Client: The target is a hydrogenase from Pseudomonadota, possibly just one domain of it: MDEVGHSLSPTLEAFAVLLNRFEKLHGLARLDEAGFERFAATLGDSVVLFAEDPAHVPETWDVAVVLVELLTSLDRRLRAGVLEPASARRLAPRYGFGIWPALVFLRDGGYVGVIEGMRNWQEYRREVAAMLDRPVRRAPVPGAAVRAEGVAGTCHRGIPP

The starting minibinder is: QNEAEVEIIEYMLRALIRLLAEFREMLASGDFENEEEREQIQQRIAFLEYRIDYLREKLEEEQ

Predicted starting complex, target first:
């Protein structure tokens, strides 16, 4: 086991090393809050992993690995990023999810939906396909600026039409 | 450095083994629409098996 990084969670430090590798090898962009805003404003389909501290929520490792596999299976049709736990926690209220980690889907600067918590592969495959077919909820510039941009009050994620 | 690498490999192995089990279950249960999907699942299994074997070898070298 790893004693070198115990000034912070050794697991969190190892996770940061993995994310750096995934950025270089798989294009999983490492985002802070400012980077997220720029990333989210870019046109096209994208997904952002809202990571939790993997020492507390080990599923964060699994979802990061599965995300890379999903990107490969979709022939890189999605741009992908990851928010480190501190930044993810600060931005999460915008999107209104409560189960960690989460995958937030964006298109053309707007919110599409979120997948909360760890899912099995069949669930991810179906839900991601649905996200890619789902229309953008509203124009890239939301008409209700006081509402969090990731929390579309009329968003139908988790609420059937 | 080697300590961090061991931890990374261990977490990756756990995730990949779980994913492999899911693909194997999909294949065994017939959870696919057609032969093309079946072949895609088989290819994913082969790729995961290769990666898992590679990481197991790397883990042994680090220990």
């Amino acid at each position: 086991m790893d004693e070198v990084g115990h000034s912070l969670s050794p697991t969190l430090e190892a996770f940061a090393v993995l994310l750096n590798r995934f950025e270089k090898l798989h294009g999983l962009a490492r985002l802070d809050e400012a980077g997220f805003e720029r990333f989210a404003a870019t046109l096209g389909d994208s997904v952002v992993l809202f990571a939790e501290d993997p020492a507390h929520v080990p599923e964060t490792w699994d979802v990061a690995v599965v995300l890379v596999e999903l990107l490969t299976s979709l022939d890189r049709r999605l741009r992908a990023g990851v928010l480190e736990p501190a930044s993810a926690r600060r931005l999460a209220p915008r999107y209104g999810f409560g189960i960690w980690p989460a995958l937030v889907f964006l298109r053309d600067g707007g919110y599409v939906g979120v997948i909360e918590g760890m899912r099995n592969w069949q669930e991810y495959r179906r839900e991601v396909a649905a996200m890619l077919d789902r229309p953008v909820r509203r124009a890239p510039v939301p008409g209700a600026a006081v509402r969090a941009e990731g929390v579309a009050g009329t968003c139908h994620r988790g609420i059937p039409p | 450095q080697n300590e961090a690498e061991v931890e990374i490999i261990e977490y990756m192995l756990r995730a990949l083994i779980r994913l492999l089990a899911e693909f194997r279950e999909m294949l065994a249960s017939g959870d696919f629409e057609n032969e093309e999907e079946r072949e895609q699942i088989q290819q994913r299994i082969a790729f995961l098996e290769y990666r898992i074997d590679y990481l197991r070898e790397k883990l042994e070298e680090e220990q």

Consultant: Every structure and every effect on binding discussed here is computed, a model's judgment of the interface rather than a measurement.

Client: The first design makes I8V and R44M. The binder's Ile8 rests against the target's Ala14 and Val17, and its Arg44 forms a salt bridge with the target's Glu69.

Consultant: Predicted affinity falls sharply, and the model cannot place the binder reliably. Methionine has no charge to pair with Glu69, a plausible cause, but the changes come together.

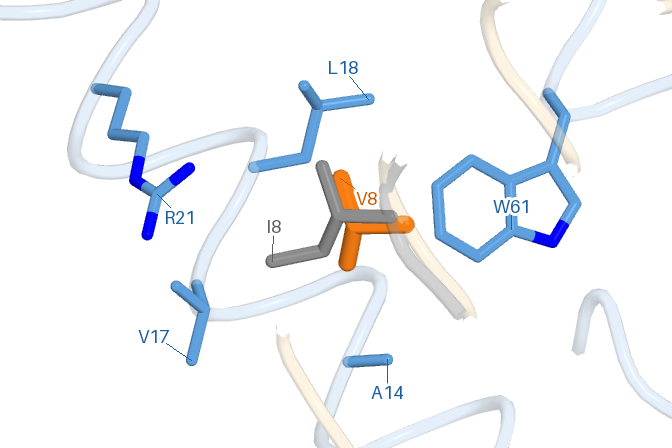
I8V near the target's Ala14 and Val17, with the old side chain gray, the new one orange and target residues blue. The close-ups each come from a single predicted structure, whose polar contacts are dashed; the text counts only contacts that most of the models share.

Client: What about F47Y? Phe47, on the binder's second helix, only grazes the target's Glu69.

Consultant: There is a large fall in predicted affinity, with no dependable binding mode. Tyrosine adds just a hydroxyl, and so marginal a contact doesn't explain the result.

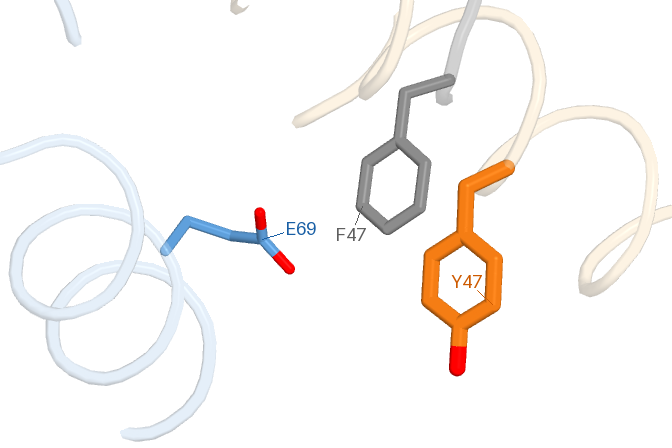
F47Y beside the target's Glu69.

Client: Next come I8R and R51Y. The binder's Ile8 lies on the target's Ala14 and Val17, while its Arg51 pairs with Glu69.

Consultant: Predicted affinity falls steeply, leaving the arrangement uncertain. A long, charged arginine probably suits that greasy patch poorly, though the tyrosine could also be responsible.

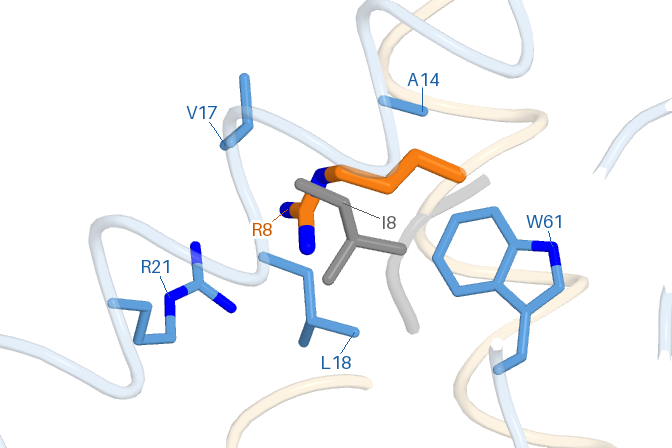
I8R among the target's Ala14, Val17, Leu18 and Arg21.

Client: And I8L with E22A? Besides Ile8, this alters the binder's Glu22, which lies against the target's Asn120 and Trp121 and hydrogen-bonds to the Trp121 backbone.

Consultant: The model loses track of the complex, and predicted affinity falls a long way. Alanine cannot make that hydrogen bond, and leucine branches differently from isoleucine. Either might matter.

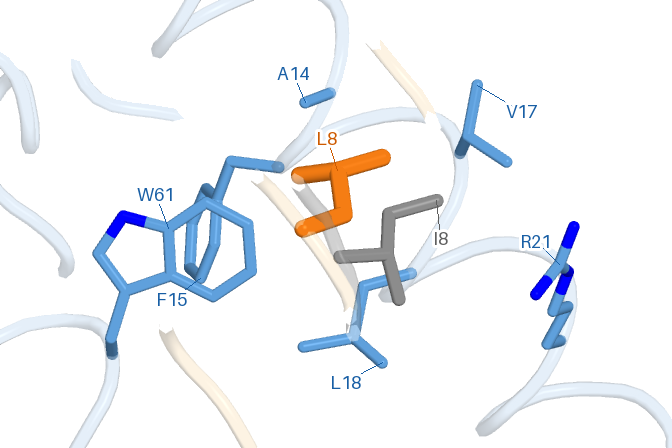
I8L with the target's Ala14, Val17, Leu18 and Trp61.

Client: What does Y11S do? The binder's Tyr11 sits against the target's Thr11 and Trp61.

Consultant: On its own it brings a steep fall in predicted affinity, with no trustworthy placement. Serine keeps a hydroxyl but loses the ring, so the broad surface against Trp61 is probably important.

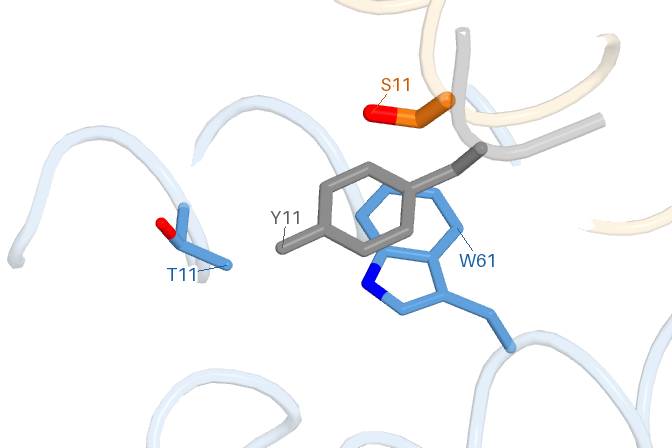
Y11S next to the target's Thr11 and Trp61.

Client: Take L16A and F47S. The binder's Leu16 touches the target's Val65, and its Phe47 skims Glu69.

Consultant: Predicted affinity falls heavily, and no convincing complex emerges. Both changes remove hydrophobic bulk, which could leave Val65 uncovered or loosen the packing between the binder's helices.

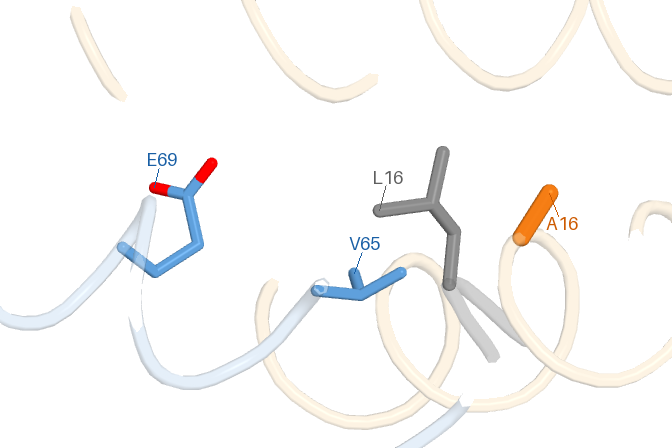
L16A near the target's Val65 and Glu69.

Client: Now I8V with R51L, replacing the binder's isoleucine on the target's Ala14 and Val17 and its arginine paired with Glu69.

Consultant: Predicted affinity rises substantially, making this the best design so far, and both changes carry forward. Val8 still covers Ala14 and Val17, while Leu51 has no lasting contact with the target. Perhaps Arg44 is partner enough for Glu69, but neither change can take the credit alone. Since valine is acceptable here, R44M looks the likelier problem in the first design.

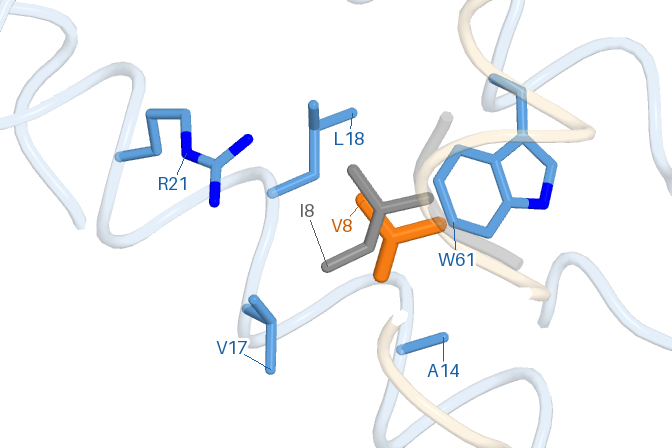
I8V facing the target's Ala14, Val17, Leu18 and Trp61.

Client: From that design, what happens with R44Y? The binder's Arg44 still has its salt bridge to the target's Glu69.

Consultant: A large fall in predicted affinity follows, and the binder's position becomes unclear. This change stands alone, supporting the idea that Glu69 needs a positive partner at this spot.

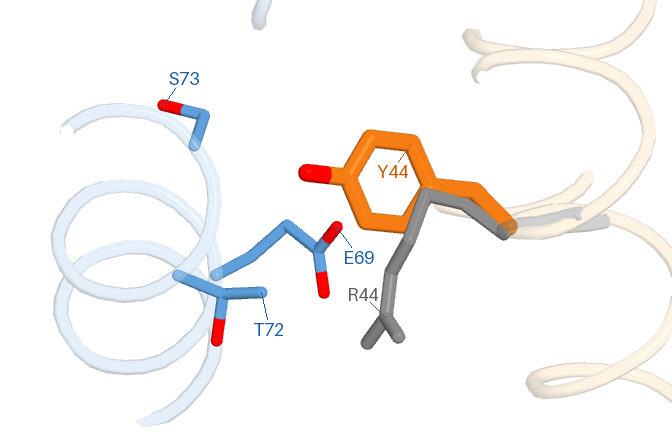
R44Y by the target's Glu69, Thr72 and Ser73.

Client: How about Y11F and A15L? The binder's Tyr11 contacts the target's Trp61, and its Ala15 nestles against Asp62 and Val65.

Consultant: Predicted affinity falls drastically, without a credible complex. Leucine may be too big where the helix runs close to the target, although the missing tyrosine hydroxyl could contribute.

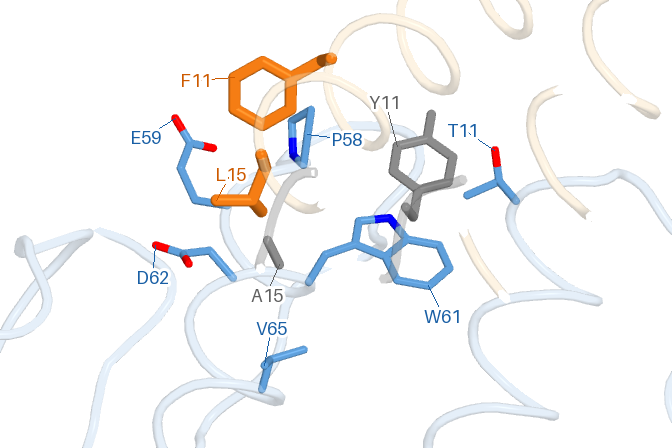
Y11F and A15L with the target's Trp61, Asp62 and Val65.

Client: Then E7A and R18N. The binder's Glu7 hydrogen-bonds to the target's Thr11 and touches Ala14. Its Arg18 forms a salt bridge with Asp62 and leans on Met118.

Consultant: The model finds no firm placement, and predicted affinity falls far. Short, neutral asparagine cannot replace the charge pairing with Asp62, and alanine offers little surface. Their effects can't be separated.

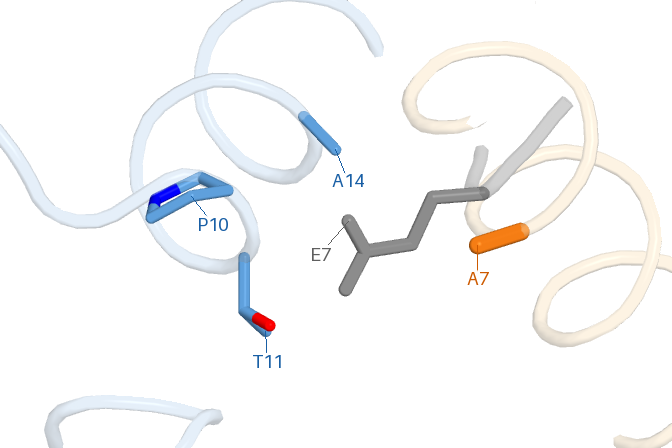
E7A near the target's Pro10, Thr11 and Ala14.

Client: What of R18Y with M26F? The binder's Arg18 meets the target's Asp62 and Met118, and its Met26 lies on Trp121 and Gln122.

Consultant: Here too predicted affinity falls sharply and the binding mode is unresolved. Losing the charge opposite Asp62 is shared with the previous design, which casts suspicion on R18Y without isolating it.

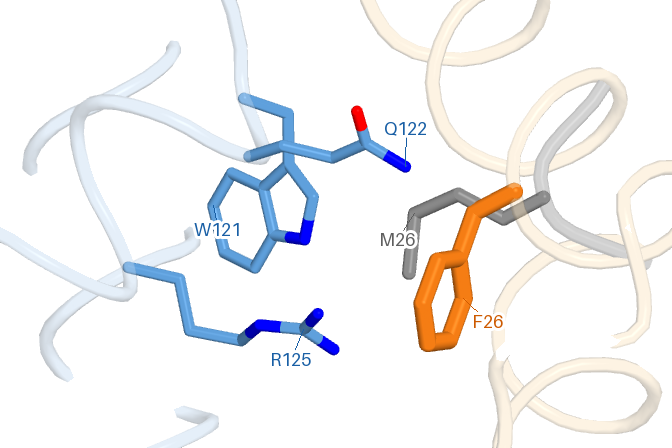
M26F alongside the target's Trp121, Gln122 and Arg125.

Client: Consider E10K and E33D. Neither the binder's Glu10, in the first helix, nor its Glu33, in the loop, touches the target consistently.

Consultant: Predicted affinity rises, and both changes join the best design so far. The new residues make no persistent target contacts either, so contacts don't explain the gain. A less negative binder might suit the acidic residues on the target, but that is conjecture.

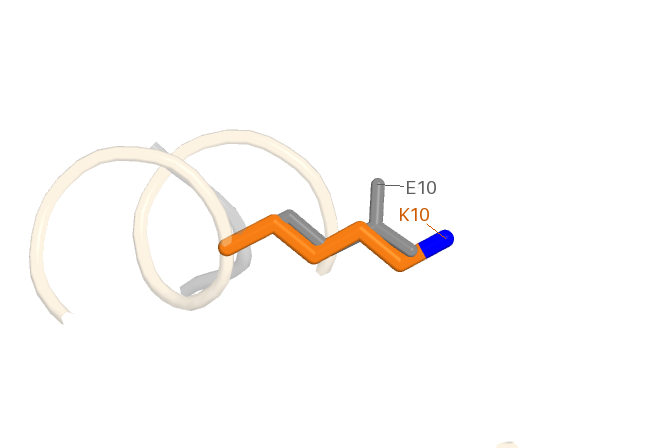
E10K, with no target residue close enough to be drawn.

Client: Next are M26N and R44F. The binder's Met26 rests on the target's Trp121, and its Arg44 pairs with Glu69.

Consultant: Predicted affinity falls greatly, with no reliable structure for the pair. Removing Arg44's charge again is a likely cause, and polar asparagine may also cover Trp121 poorly.

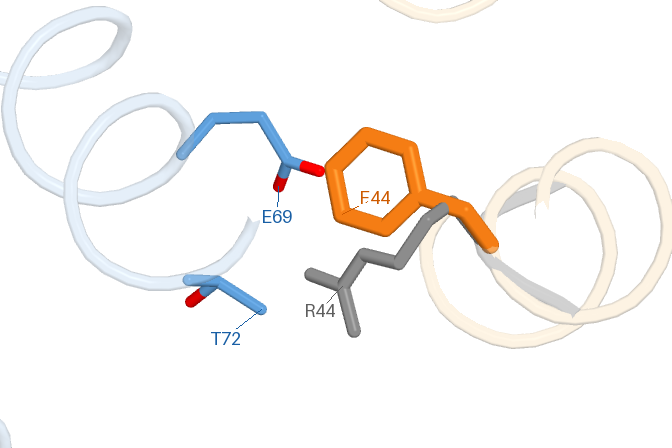
R44F close to the target's Glu69 and Thr72.

Client: And E7L alone? The binder's Glu7 has its hydrogen bond to the target's Thr11 and lies against that residue and Ala14.

Consultant: This gives a rise in predicted affinity, so Leu7 stays in the best design so far. The hydrogen bond is gone, and leucine settles against the target's Pro10 and Ala14. Covering those nonpolar side chains seems worth more than the polar contact.

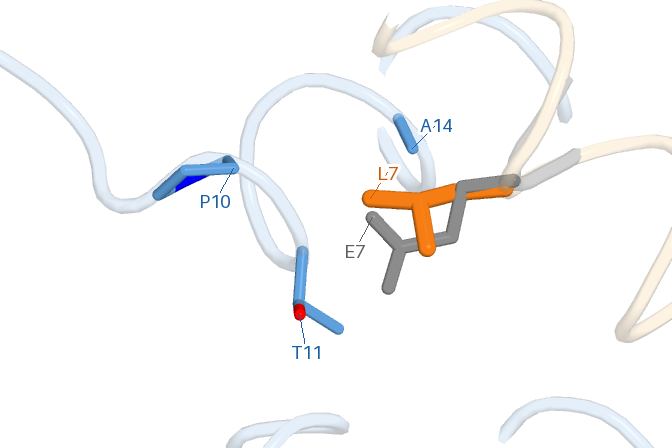
E7L with the target's Pro10, Thr11 and Ala14.

Client: What about Y11L and L13I? The binder's Tyr11 lies on the target's Trp61, while its Leu13 has no regular target contact.

Consultant: Predicted affinity falls steeply, and the docking becomes doubtful. Leucine probably can't match a flat ring against Trp61, though isoleucine at 13 might also disturb the helix.

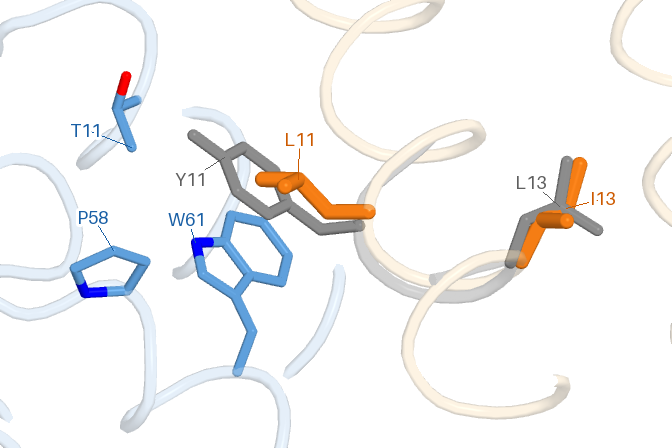
Y11L and L13I, with the target's Thr11, Pro58 and Trp61.

Client: How does A15S fare? The binder's Ala15 sits against the target's Asp62 and Val65.

Consultant: Predicted affinity falls, though less severely. Ser15 keeps those contacts and adds a hydrogen bond to Asp62. That bond may not repay the cost of burying a hydroxyl beside Val65, and serine also favors helices less than alanine does.

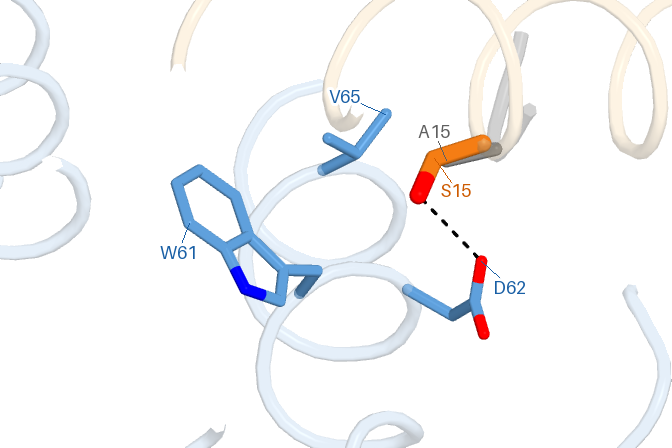
A15S against the target's Trp61, Asp62 and Val65.

Client: Now Y11L with F23H. The binder's Tyr11 meets the target's Trp61, and its Phe23 touches Glu69 and Trp121.

Consultant: The fall in predicted affinity is large, and no clear binding mode remains. Losing tyrosine is again suspect, and the more polar histidine may be a poorer neighbor for Trp121.

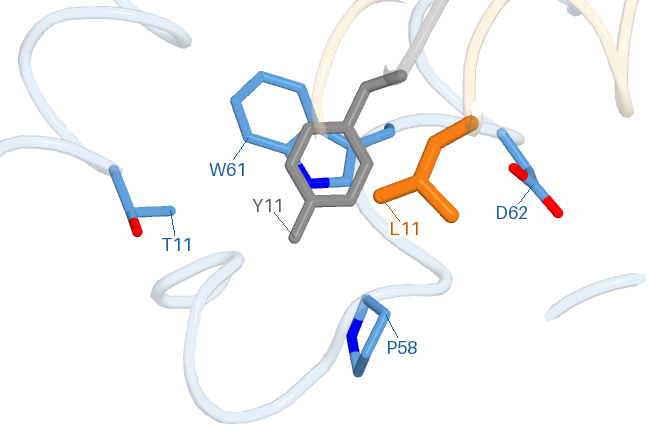
Y11L near the target's Thr11, Pro58, Trp61 and Asp62.

Client: And L7H with E37L? The binder's Leu7 covers the target's Pro10 and Ala14, and its Glu37 forms a salt bridge with Arg125.

Consultant: Predicted affinity falls sharply, with the binder's placement in doubt. One change makes a hydrophobic contact more polar and the other removes a charge pair, so either could account for it.

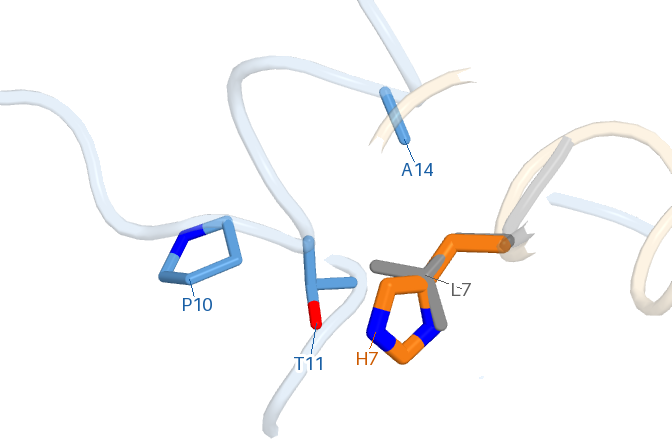
L7H beside the target's Pro10, Thr11 and Ala14.

Client: What about A4F and M26F? The binder's Ala4 touches the target's Ala14, and its Met26 lies on Trp121 and Gln122.

Consultant: Predicted affinity is essentially unchanged, and neither change is kept. Phe4 meets the target's Pro10 and Glu13 instead, while Phe26 keeps the old contacts and reaches Arg125. The binder's Asp31 and Asp33 gain salt bridges to the target's Arg126 and Arg125, respectively. However, its Glu22 stops packing against Trp121, and its Asp31 loses a hydrogen bond to Gln122. Gains and losses may cancel. Phe26 being acceptable here also points toward R18Y as the earlier problem.

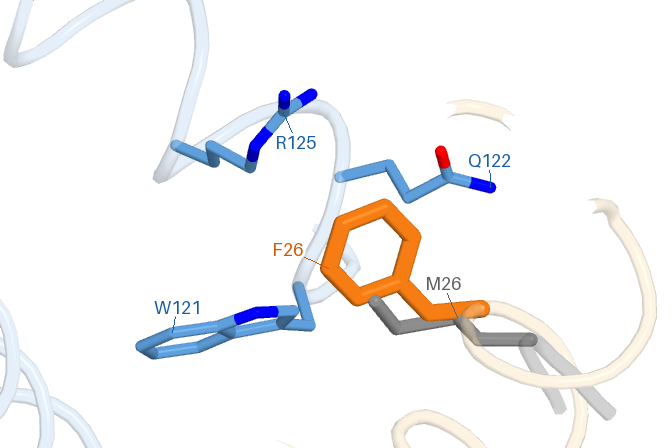
M26F with the target's Trp121, Gln122 and Arg125.

Client: Which design is best overall?

Consultant: The one carrying E7L, I8V, E10K, E33D and R51L. Its predicted affinity is far above that of the start, and its interface is modelled with confidence: QNEAEVLVIKYMLRALIRLLAEFREMLASGDFDNEEEREQIQQRIAFLEYLIDYLREKLEEEQ

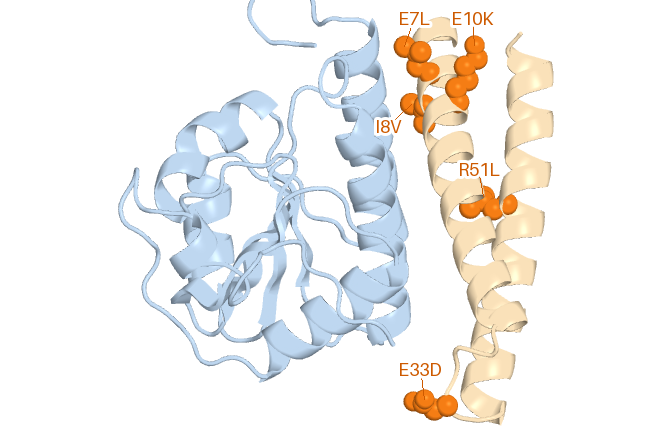
The whole final complex, with the target pale blue, the binder pale orange and side chains that differ from the start as orange spheres.

Client: What does this target want from a binder?

Consultant: The predictions favor a helix with a mostly nonpolar face. The binder's Leu7 and Val8 cover the patch around the target's Pro10, Ala14 and Val17, and its Tyr11 lays a ring against Trp61. Position 15 seems to need a small, nonpolar side chain opposite Asp62 and Val65. The binder's Met12 and Leu16 continue that face, and its Leu19, Phe23 and Met26 gather around the target's Trp121, although these were never varied alone.

They also favor keeping particular polar partners: the binder's Arg44 for the target's Glu69, which has the clearest support, and probably Arg18 for Asp62, Glu37 for Arg125 and Glu22 for the Trp121 backbone.

The changes to avoid, on these predictions, are removing the charge at binder position 44 or 18, replacing Tyr11, making position 15 polar or bulky, and adding a hydroxyl to Phe47. Extra polar contacts are not automatically favored: predicted affinity rises in designs that give up the Glu7 hydrogen bond or the Arg51 salt bridge, and falls when Ser15 adds a hydrogen bond.